# Reading a nanobody interface on a lipocalin-like protein

The surface this nanobody covers is a patch of strands and neighbouring loops on a lipocalin-like protein from Flavobacteriaceae. Apolar side chains lie there beside lysines and acids, so a binder meets both greasy and charged ground.

Target sequence: MRYLFLAVIFFSLLTGCSKDENQPELQGSWYLKSFQCCLAPEETYEDGEITWTFGEEGVLTVEIPGEVDEYSSLPLKFSDTYMYTSTSKTIKIKSLVFDYYFEGKTLVLADSPETDGSIIRFTAK

Starting nanobody sequence: QVQLVETGGGLVQPGGSLRLSCTASGFDDDYDILTWYRQAPGKQRELVAVIFIRTNKTNYTDSVRGRFTISRDNTKNMVYLQMNSLKPEDTAVYYCNVIFTRSWGQGTQVTVSS

The predicted pose of the binder on its target:
């Protein structure tokens, strides 16, 4: 008298089993929300005024459906595409170099913000 | 690659004047904000003045506004800092830079002392 007691467990479909779900990644689309640089006042933007998309193969797409003020300090003032490179801590776009990090789900690009005042803040699209 | 050479520093008495010069090359013309920074002993490097190449707009840190003037000539490769009414607290090594590029020259020493 013998019964089969081991069922093969079929909990194999872990939807969202990506180990990266709770950690933001650079790759993706971001709304530029604020910028401060260049001894100038902070500039703020509404969602969709300026969108940066860090794509695959090192392609950055900047989308600006309207216009940025010509007197703005903002880098990349026009809709265009760029090549970028990144490490775990830095982004280079042409000759521009930023440190980057995350504050929760907010992407921050900075260049010595304590002393130079250069900081860009994004929220995920 | 960005290359930067600063000149024109020296020793000057309080109330005196100096004109700093910078040759800046190898930067992307589409994105050029030219700057002067300074670093006093034991302090972090600070942004002093900026000039936007396309509009010629200028900005200054509060401690130098009205005393310092950033300019460039029409060759696009020369940046100047006219420093008037110099004070002992202006003593520092002065650096020009193209903003965000993290390329630095050797700087030029300015010493304001009686």
């Amino acid at each position: 008298m013998r019964y089969l007691f081991l069922a093969v467990i079929f909990f194999s479909l872990l939807t969202g089993c990506s180990k990266d779900e709770n950690q933001p990644e650079l790759q993706g689309s971001w709304y530029l929300k604020s910028f401060q640089c260049c001894l100038a006042p902070e500039e703020t933007y509404e969602d969709g005024e300026i969108t940066w998309t860090f794509g695959e193969e090192g392609v950055l797409t900047v989308e600006i459906p309207g216009e940025v003020d010509e007197y703005s300090s903002l880098p990349l003032k026009f809709s265009d595409t760029y090549m970028y490179t990144s490490t775990s801590k830095t982004i280079k776009i042409k000759s521009l170099v930023f440190d980057y990090y995350f504050e929760g789900k907010t992407l921050v690009l900075a260049d010595s913000p304590e002393t130079d005042g250069s900081i860009i803040r994004f929220t995920a699209k | 690659q960005v290359q930067l050479v600063e000149t024109g520093g020296g020793l000057v008495q309080p109330g005196g004047s100096l004109r700093l010069s910078c040759t800046a090359s190898g930067f992307d013309d589409d994105y050029d904000i030219l700057t002067w920074y300074r670093q006093a002993p034991g302090k972090q490097r600070e942004l002093v003045a900026v000039i936007f190449i396309r509009t010629n707009k200028t900005n200054y840190t509060d401690s130098v506004r009205g005393r310092f003037t950033i300019s460039r000539d029409n060759t696009k490769n020369m940046v100047y800092l006219q420093m008037n009414s110099l004070k002992p607290e202006d003593t520092a090594v002065y650096y020009c830079n193209v903003i965000f590029t993290r390329s630095w020259g050797q700087g030029t020493q300015v010493t304001v002392s009686s």

Residues are numbered sequentially along each chain shown, not by an antibody scheme. Structures and binding outcomes alike come from a structure prediction model; no assay has measured them.

At the start, CDR3 of the binder reaches the target's Cys37, Leu96, Val97 and Phe98, CDR2 covers Cys38, Leu39 and Tyr71 to Ser73, and CDR1 lies near Lys94. Each design below changes the parent sequence, the best one so far. Changes carry forward only when the design scores better.

## 1. Ile99 and Arg102

Both binder residues sit in CDR3. Ile99 packs against target Cys37, while Arg102 lies on Val97 and forms salt bridges with Asp99 and Asp111. The changes are p.Ile99Leu and p.Arg102Pro.

The design is inferior by the score. Leu99 still meets Cys37 and Pro102 still meets Val97, but both salt bridges are gone. Losing a positive charge that faces two acids is the likely reason.

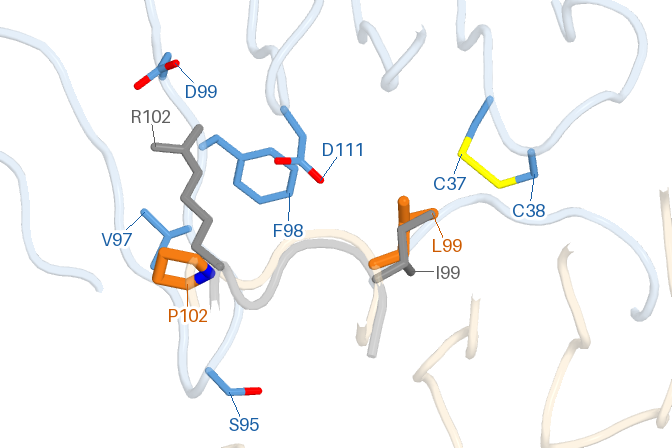
Close-up of p.Arg102Pro and p.Ile99Leu, old side chains gray and new ones orange, near target Val97, Asp99 and Asp111 in blue. Throughout, dashed lines are the polar contacts of just the one model drawn; a bond that most other predictions lack is treated as absent in the text.

## 2. Asp30 and Phe52

Binder Asp30, in CDR1, forms a salt bridge with target Lys94. Phe52, in CDR2, rests on Ser72 and Ser73. The changes are p.Asp30Thr and p.Phe52Ile.

Together they are predicted to be helpful, and both carry forward. Thr30 now touches target Leu76, Tyr82, Lys94 and Leu96, and neighbouring binder Asp29 takes up the salt bridge with Lys94. Ile52 moves to Tyr71. Perhaps a small side chain suits this mixed surface at position 30, though the two changes are not separated.

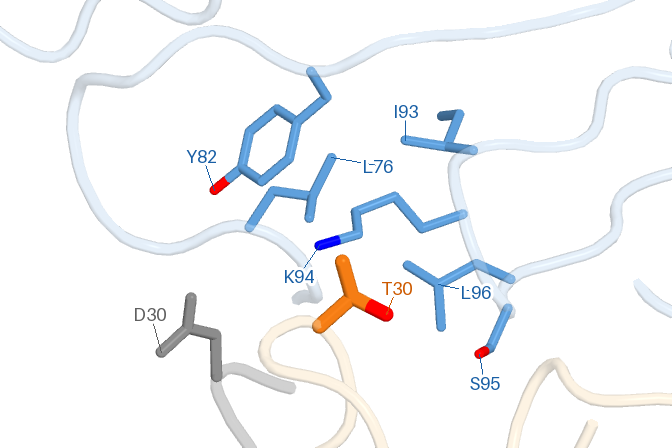
The old binder laid onto the new pose at p.Asp30Thr, with target Leu76, Tyr82, Lys94 and Leu96.

## 3. Asp32, Thr55, Ile99 and Arg102

In the parent sequence, CDR1 Asp32 pairs with target Lys77, and CDR2 Thr55 touches Glu70 and Tyr71. Ile99 and Arg102 keep their earlier contacts. The changes are p.Asp32Gln, p.Thr55Asn, p.Ile99Leu and p.Arg102Ile.

By the score, this design is inferior by a wide margin. Gln32 has no lasting contact, Asn55 keeps only Tyr71, and Ile102 keeps only Val97. Leu99 adds Asp111 to Cys37. The uncharged side chains at 32 and 102 cannot replace the lost salt bridges, which probably contributes.

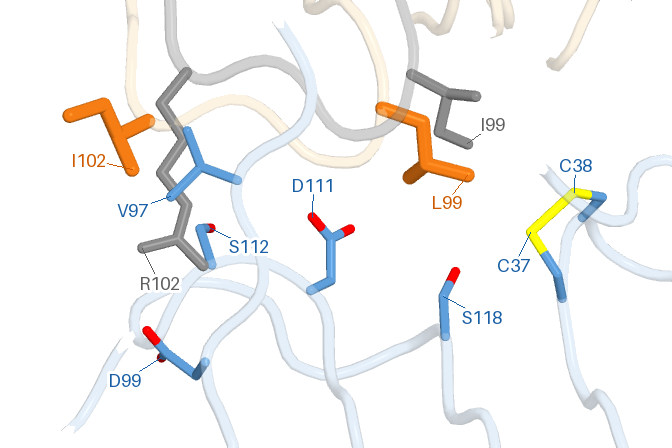
Close-up of p.Arg102Ile and p.Ile99Leu beside target Cys37, Val97, Asp99 and Asp111.

## 4. Asp28, Thr30, Val50 and Ile99

Binder Asp28 packs on target Lys94 and hydrogen-bonds to Ser95. Thr30 has the four contacts gained in design 2, Val50 lies on Cys38 and Leu39, and Ile99 on Cys37. The changes are p.Asp28Thr, p.Thr30Trp, p.Val50Leu and p.Ile99His.

This combination is predicted to be harmful. Thr28 keeps only a light touch on Ser95, Trp30 finds no stable partner, and Leu50 retains Cys38 alone. His99 gains a hydrogen bond to Ser118. Trp30 may simply be too bulky for the place Thr30 occupied.

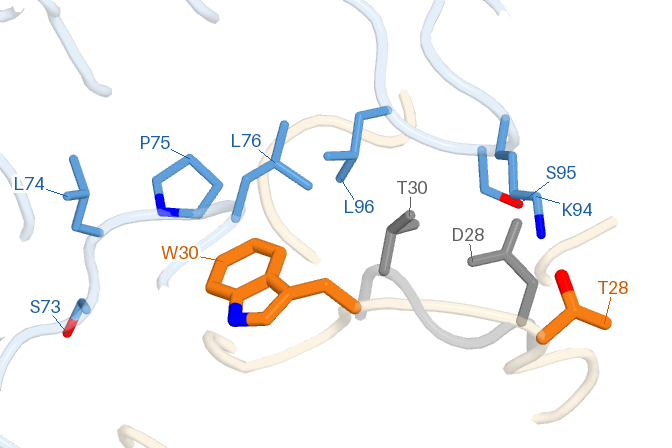
Close-up of p.Thr30Trp and p.Asp28Thr near target Leu76, Lys94, Ser95 and Leu96.

## 5. Asp32, Thr55, Ile99 and Phe100

CDR3 Phe100 has the broadest contact in the parent sequence: target Phe35, Cys37, Pro75, Leu96, Phe98 and Ser118, plus backbone pairing with Val97. Asp32 pairs with Lys77, Thr55 meets Glu70 and Tyr71, and Ile99 meets Cys37. The changes are p.Asp32Met, p.Thr55Asn, p.Ile99Tyr and p.Phe100Ile.

The result is much inferior by the score. Ile100 keeps the backbone pairing but packs only on Leu96, Phe98 and Asp111, while Tyr99 spreads over Cys37, Cys38 and Ser118. Met32 touches Lys77 without a charge to pair with it. The smaller side chain at 100 likely leaves apolar surface uncovered.

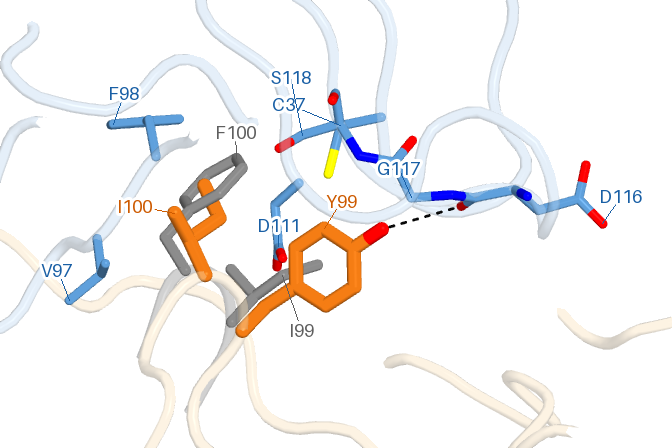
Close-up of p.Phe100Ile and p.Ile99Tyr among target Cys37, Val97, Phe98, Asp111 and Ser118.

## 6. Asp32, Thr55, Lys57 and Ile99

Binder Lys57, in CDR2, packs on target Tyr71, as does Thr55, which also reaches Glu70. Asp32 and Ile99 are as before. The changes are p.Asp32Glu, p.Thr55Val, p.Lys57Tyr and p.Ile99Tyr.

The score places this design below the parent sequence. Yet Glu32 preserves the salt bridge with Lys77, Val55 and Tyr57 keep their partners, and Tyr99 adds Cys38 and Ser118. The contacts do not clearly explain the loss.

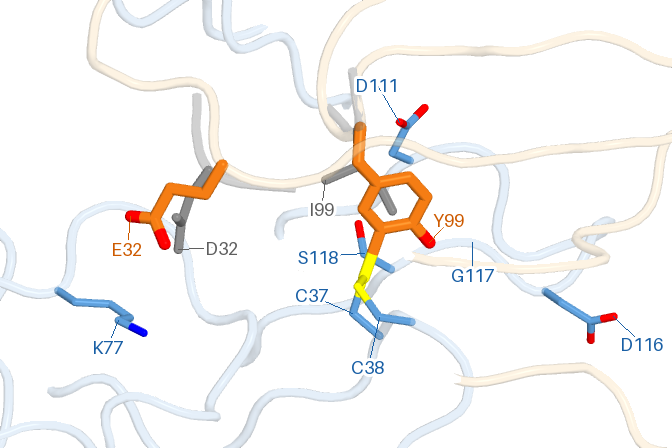
Close-up of p.Ile99Tyr and p.Asp32Glu with target Cys37, Cys38, Lys77 and Ser118.

## 7. Asp32 and Phe100

Here the salt bridge from binder Asp32 to target Lys77 and the broad apolar contact of Phe100 are both at stake. The changes are p.Asp32Leu and p.Phe100Trp.

The pair is predicted to be harmful. Leu32 has no lasting contact. Trp100 keeps the pairing with Val97, adds a backbone hydrogen bond to Asp111 and reaches Ala110 and Ile120, but leaves Phe35 and Cys37. Lost charge pairing at 32 is one plausible cause; binder Asp29 also loses Lys94.

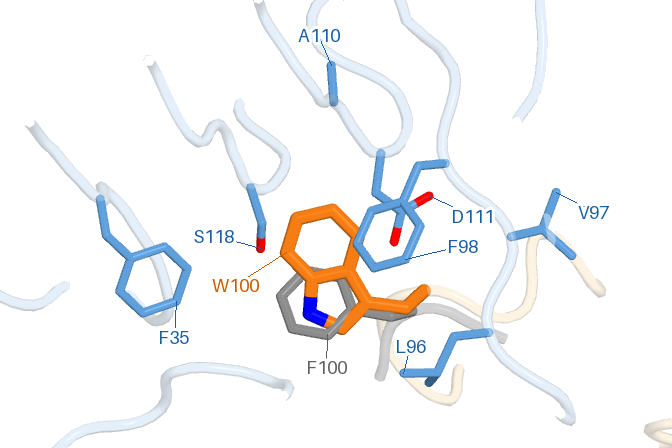
Close-up of p.Phe100Trp beside target Phe35, Leu96, Phe98, Ala110 and Asp111.

## 8. Ile52 and Thr55

These CDR2 residues both pack on target Tyr71, and Thr55 also meets Glu70. The changes are p.Ile52Asn and p.Thr55Tyr.

Together they make a design inferior by the score. Tyr55 holds the same two partners, whereas Asn52 makes only passing contact with Glu70 and Ser72. Replacing an apolar side chain with a polar one at 52 may weaken the packing on Tyr71.

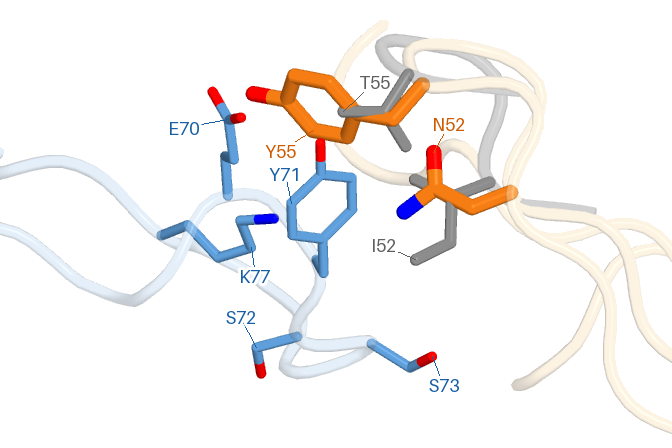
Close-up of p.Thr55Tyr and p.Ile52Asn near target Glu70, Tyr71, Ser72 and Ser73.

## 9. Asn59, Ile99, Phe100 and Arg102

Binder Asn59, in CDR2, hydrogen-bonds to the backbone of target Cys38 and packs on Leu39. The three CDR3 residues keep their familiar roles. The changes are p.Asn59Lys, p.Ile99Phe, p.Phe100Asp and p.Arg102Tyr.

This design is predicted to be harmful, and the whole pose shifts. Phe99 takes over the side-chain contacts that Phe100 had, while Asp100 has none that last. Lys59 moves to Tyr71, and Tyr102 packs on Asp111 and Ser112 without a salt bridge. A charged Asp is a poor match for the apolar surface that Phe100 covered.

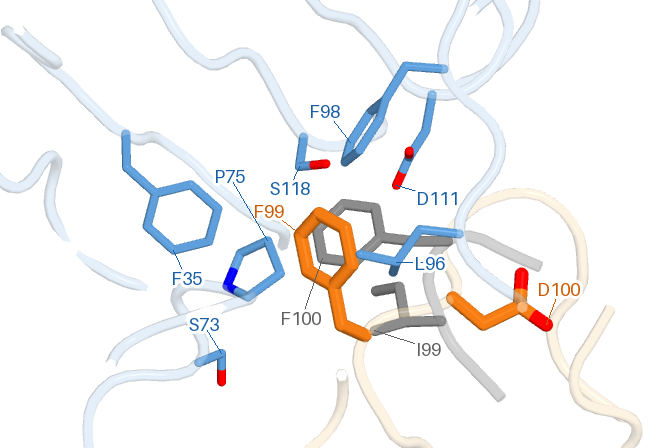
Close-up of p.Ile99Phe and p.Phe100Asp with target Phe35, Pro75, Leu96 and Phe98.

## 10. Asp32 and Asn59

Asp32 still pairs with target Lys77, and Asn59 still holds Cys38 and Leu39. The changes are p.Asp32Tyr and p.Asn59Pro.

The drop in score is large. Tyr32 has no stable partner, and Pro59 packs on Leu39 but loses the hydrogen bond to Cys38. Neither new side chain can replace the polar contact it removes, a likely part of the cause.

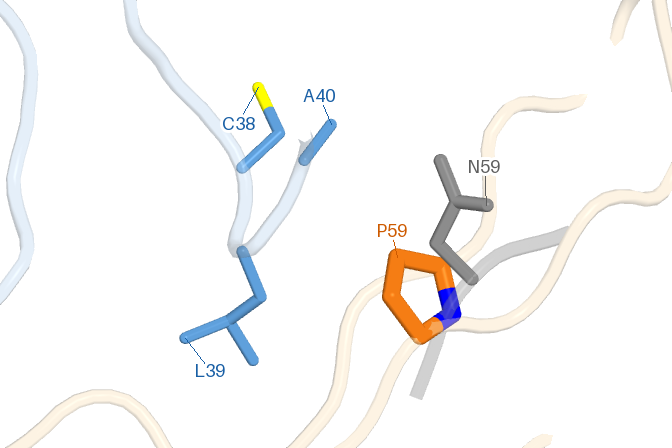
Close-up of p.Asn59Pro beside target Cys38, Leu39 and Ala40.

## 11. Asp29, Thr30, Asn59 and Phe100

In CDR1, binder Asp29 pairs with target Lys94 and Thr30 packs around it. Asn59 and Phe100 are unchanged so far. The changes are p.Asp29Gly, p.Thr30Lys, p.Asn59Tyr and p.Phe100Ala.

They are predicted to be strongly harmful together. Gly29 loses Lys94, and Lys30 only grazes Pro75. Tyr59 packs on Leu39, Ala40 and Pro41. Ala100 keeps the backbone pairing with Val97 but touches only Phe98 and Asp111 otherwise, probably because it is too small to cover what Phe100 did.

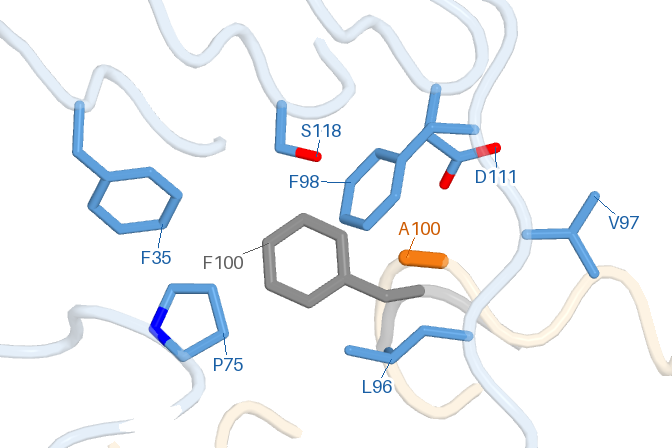
Close-up of p.Phe100Ala near target Phe35, Pro75, Leu96, Phe98 and Asp111.

## 12. Val50 and Phe100

Binder Val50 packs on target Cys38 and Leu39, and Phe100 covers its wide apolar patch. The changes are p.Val50Thr and p.Phe100His.

The design is superior by the score, and both changes join the parent sequence. Thr50 hydrogen-bonds to the backbone of Cys38. His100 gives up Phe35, Cys37 and Pro75 but keeps Leu96, Phe98 and the pairing with Val97, and hydrogen-bonds to Ser118. These polar contacts may outweigh the lost packing, though neither change is tested alone.

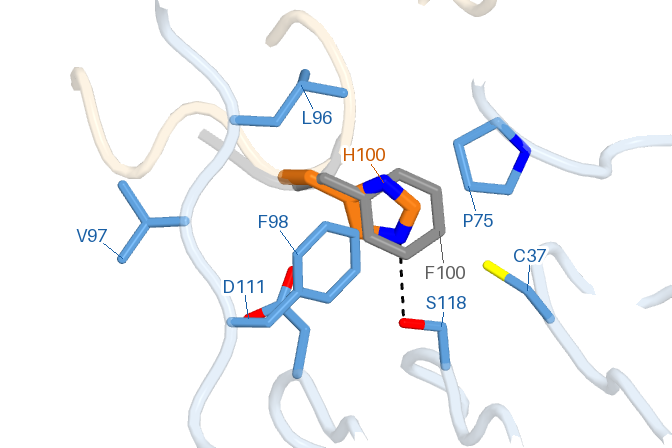
Close-up of p.Phe100His with target Leu96, Val97, Phe98, Asp111 and Ser118.

## 13. Asp28, Asp29, Thr55 and Thr101

Binder Asp28 hydrogen-bonds to target Ser95, and Asp29 pairs with Lys94 though it lies near Asp80. Thr55 packs on Glu70 and Tyr71; Thr101 makes only glancing contact. The changes are p.Asp28Gly, p.Asp29Asn, p.Thr55Trp and p.Thr101Ile.

This design falls far below the parent sequence by the score. Gly28 and Asn29 have no lasting contacts, Trp55 keeps the same partners as Thr55, and Ile101 packs on Ser95. The loss of two acids near Lys94 is a plausible contributor.

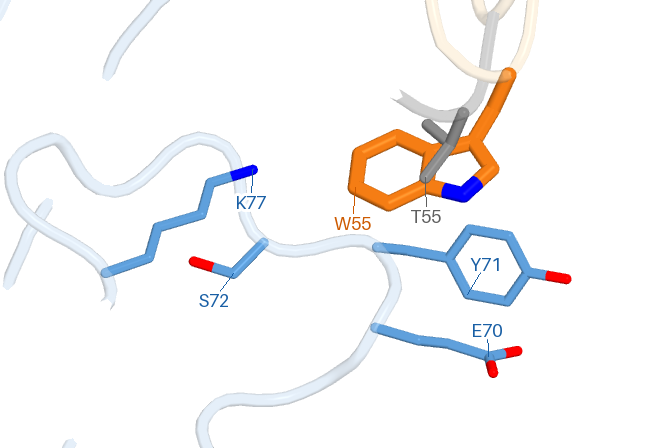
Close-up of p.Thr55Trp beside target Glu70, Tyr71, Ser72 and Lys77.

## 14. Asp28, Ile52, Thr55 and Thr101

The same CDR1, CDR2 and CDR3 regions change again, now with Ile52, which packs on target Tyr71. The changes are p.Asp28Thr, p.Ile52Phe, p.Thr55Glu and p.Thr101Ser.

As a set, they are predicted to be helpful, and all four carry forward. Thr28 keeps the hydrogen bond to Ser95. Phe52, the starting residue restored, now packs on Cys38, Ala40 and Ser73. Glu55 meets Tyr71 and Ser72 and forms a salt bridge with Lys77; Ser101 makes slight contact with Asp111. The opposite charges of Glu55 and Lys77 offer one likely reason.

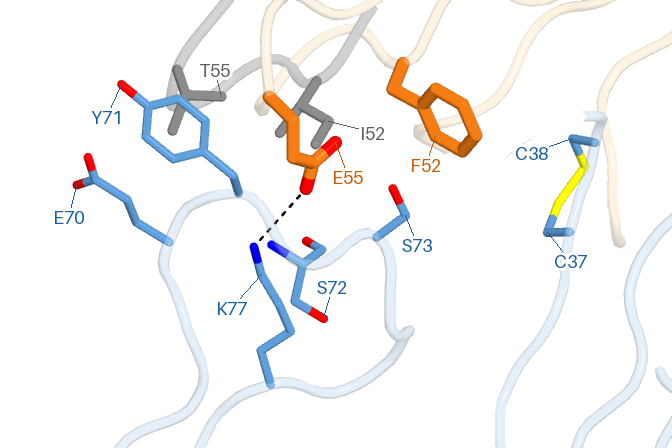
Close-up of p.Ile52Phe and p.Thr55Glu near target Cys38, Tyr71, Ser73 and Lys77.

## 15. Ile33 and His100

Binder Ile33, in CDR1, packs on target Cys37 and Cys38. His100 now also makes a backbone hydrogen bond to Asp111, besides its contacts from design 12. The changes are p.Ile33His and p.His100Leu.

The pair is predicted to be strongly harmful. The model settles on no reliable placement, so new contacts cannot be read. Leucine cannot supply the side-chain hydrogen bond that His100 makes to Ser118, which may matter.

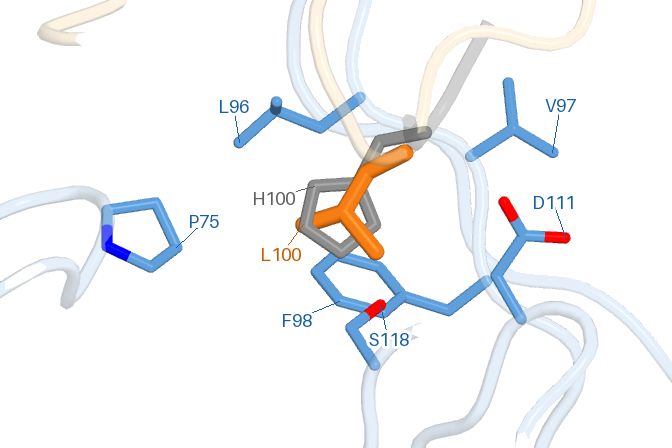
Close-up of p.His100Leu with target Leu96, Val97, Phe98, Asp111 and Ser118.

## 16. Phe52 and His100

Phe52 rests on target Cys38, Ala40 and Ser73, and His100 is back in place. The changes are p.Phe52Tyr and p.His100Phe.

By the score, the design is far inferior. Tyr52 gains a hydrogen bond to Ser73 but leaves Ala40. Phe100 regains Pro75 and keeps both backbone links, yet loses the side-chain hydrogen bond to Ser118. That loss is a likely contributor.

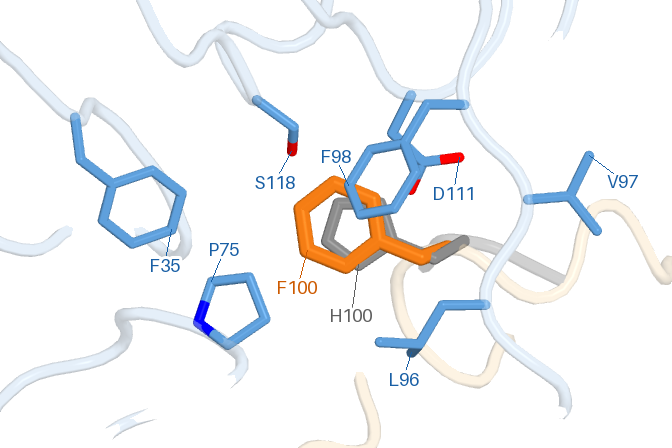
Close-up of p.His100Phe near target Pro75, Leu96, Phe98, Asp111 and Ser118.

## 17. Tyr31, Glu55, Lys57 and Arg102

Binder Tyr31, in CDR1, packs on target Ser95 and Leu96 and hydrogen-bonds to the Ser95 backbone. Glu55 pairs with Lys77, Lys57 hydrogen-bonds to Ser73 and the Tyr71 backbone, and Arg102 pairs with Asp99. The changes are p.Tyr31Glu, p.Glu55Arg, p.Lys57Ile and p.Arg102Phe.

The combination is predicted to be very harmful. Glu31 keeps a hydrogen bond to Ser95, and Ile57 only packs on Tyr71. Phe102 packs widely but has no salt bridge. Arg55 reaches Glu70 yet sits near Lys77, where like charges should repel.

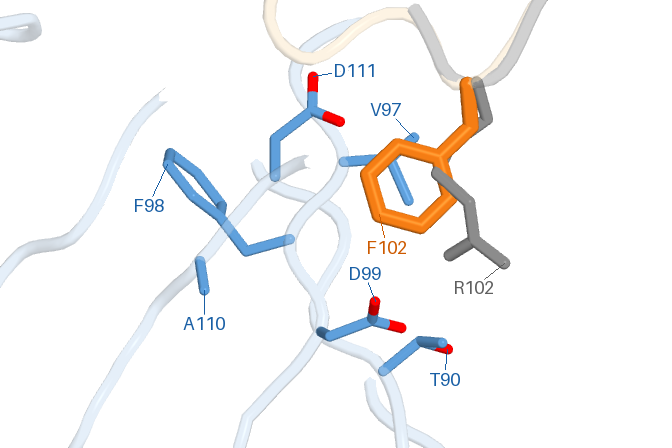
Close-up of p.Arg102Phe beside target Val97, Phe98, Asp99 and Asp111.

## 18. Tyr31, Ile33, Lys57 and His100

All four binder residues hold the contacts already described for the parent sequence. The changes are p.Tyr31Phe, p.Ile33Phe, p.Lys57Leu and p.His100Arg.

The score falls steeply, and the predicted placement is too uncertain to give new contacts. Phenylalanine at 31 and leucine at 57 lack the polar groups behind the old hydrogen bonds, a possible factor.

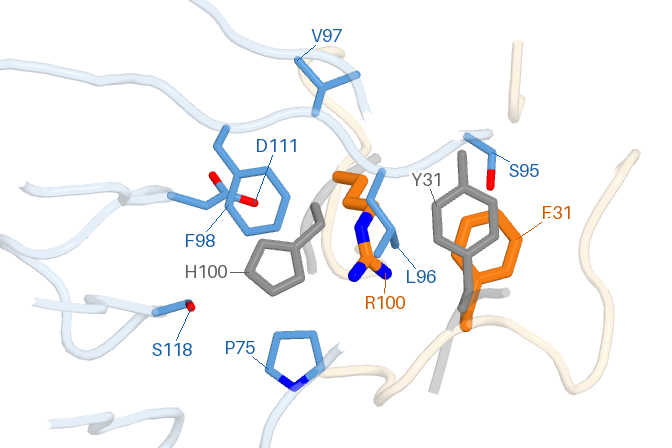
The variant with p.His100Arg and p.Tyr31Phe laid onto the earlier design's pose, near target Ser95, Leu96, Phe98 and Ser118.

## 19. Thr30, Leu34, Thr50 and His100

Thr30 packs on target Lys94 and hydrogen-bonds to Ser95. Leu34 has no lasting target contact, Thr50 holds Cys38, and His100 holds Ser118. The changes are p.Thr30Asp, p.Leu34Met, p.Thr50Val and p.His100Phe.

This design is inferior by a large margin. Asp30 gains a salt bridge with Lys94 and Met34 remains without contact, but Val50 and Phe100 lose their side-chain hydrogen bonds. Those losses probably outweigh the gain.

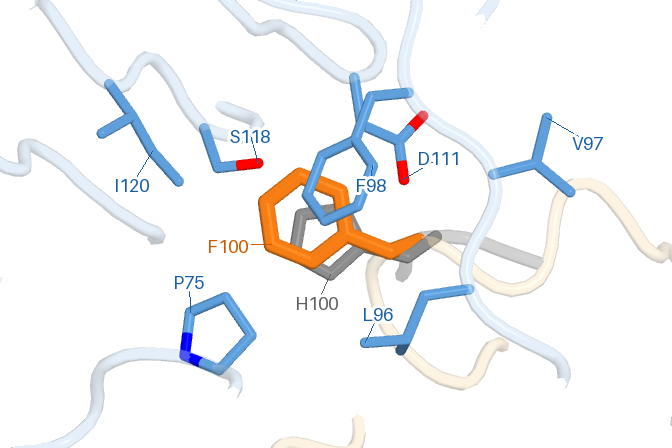
Close-up of p.His100Phe with target Pro75, Leu96, Phe98, Asp111 and Ser118.

## The best design

Design 14 is the overall best, predicted to be far superior to the starting sequence. It differs at positions 28, 30, 50, 55, 100 and 101; Phe52 is back to its starting identity.

Final nanobody sequence: QVQLVETGGGLVQPGGSLRLSCTASGFTDTYDILTWYRQAPGKQRELVATIFIRENKTNYTDSVRGRFTISRDNTKNMVYLQMNSLKPEDTAVYYCNVIHSRSWGQGTQVTVSS

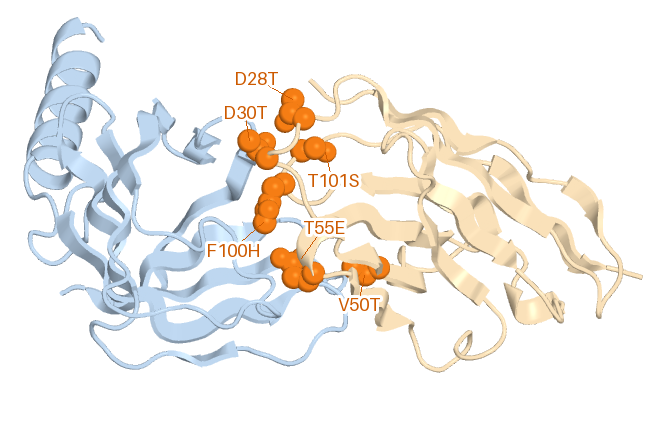
The whole final complex, target pale blue and binder pale orange, with side chains that differ from the start shown as orange spheres.

## What this target wants from a binder

The predictions favor a CDR3 that combines packing with polar contacts. At 100, His suits the patch around target Leu96, Phe98 and Ser118; every design that replaces it scores far worse, though always with other changes. Arg102 is worth keeping opposite Asp99, since Pro, Ile, Tyr and Phe all appear in inferior designs. So do all four replacements of Ile99, for less obvious reasons.

In CDR2, a small polar Thr50 fits beside Cys38, and an acid at 55 suits Lys77, where a basic residue is best avoided. Asn59 and Lys57 merit keeping for their polar contacts. Position 52 depends on context: Ile accompanies one gain, and Phe a later one.

In CDR1, Thr30 is favored over Asp, Trp or Lys, while Tyr31 and Ile33 are best left alone. Thr28 appears in both an inferior and a superior design, so its value depends on its surroundings. Most changes were tested in company, so these are leads to test singly, not settled rules.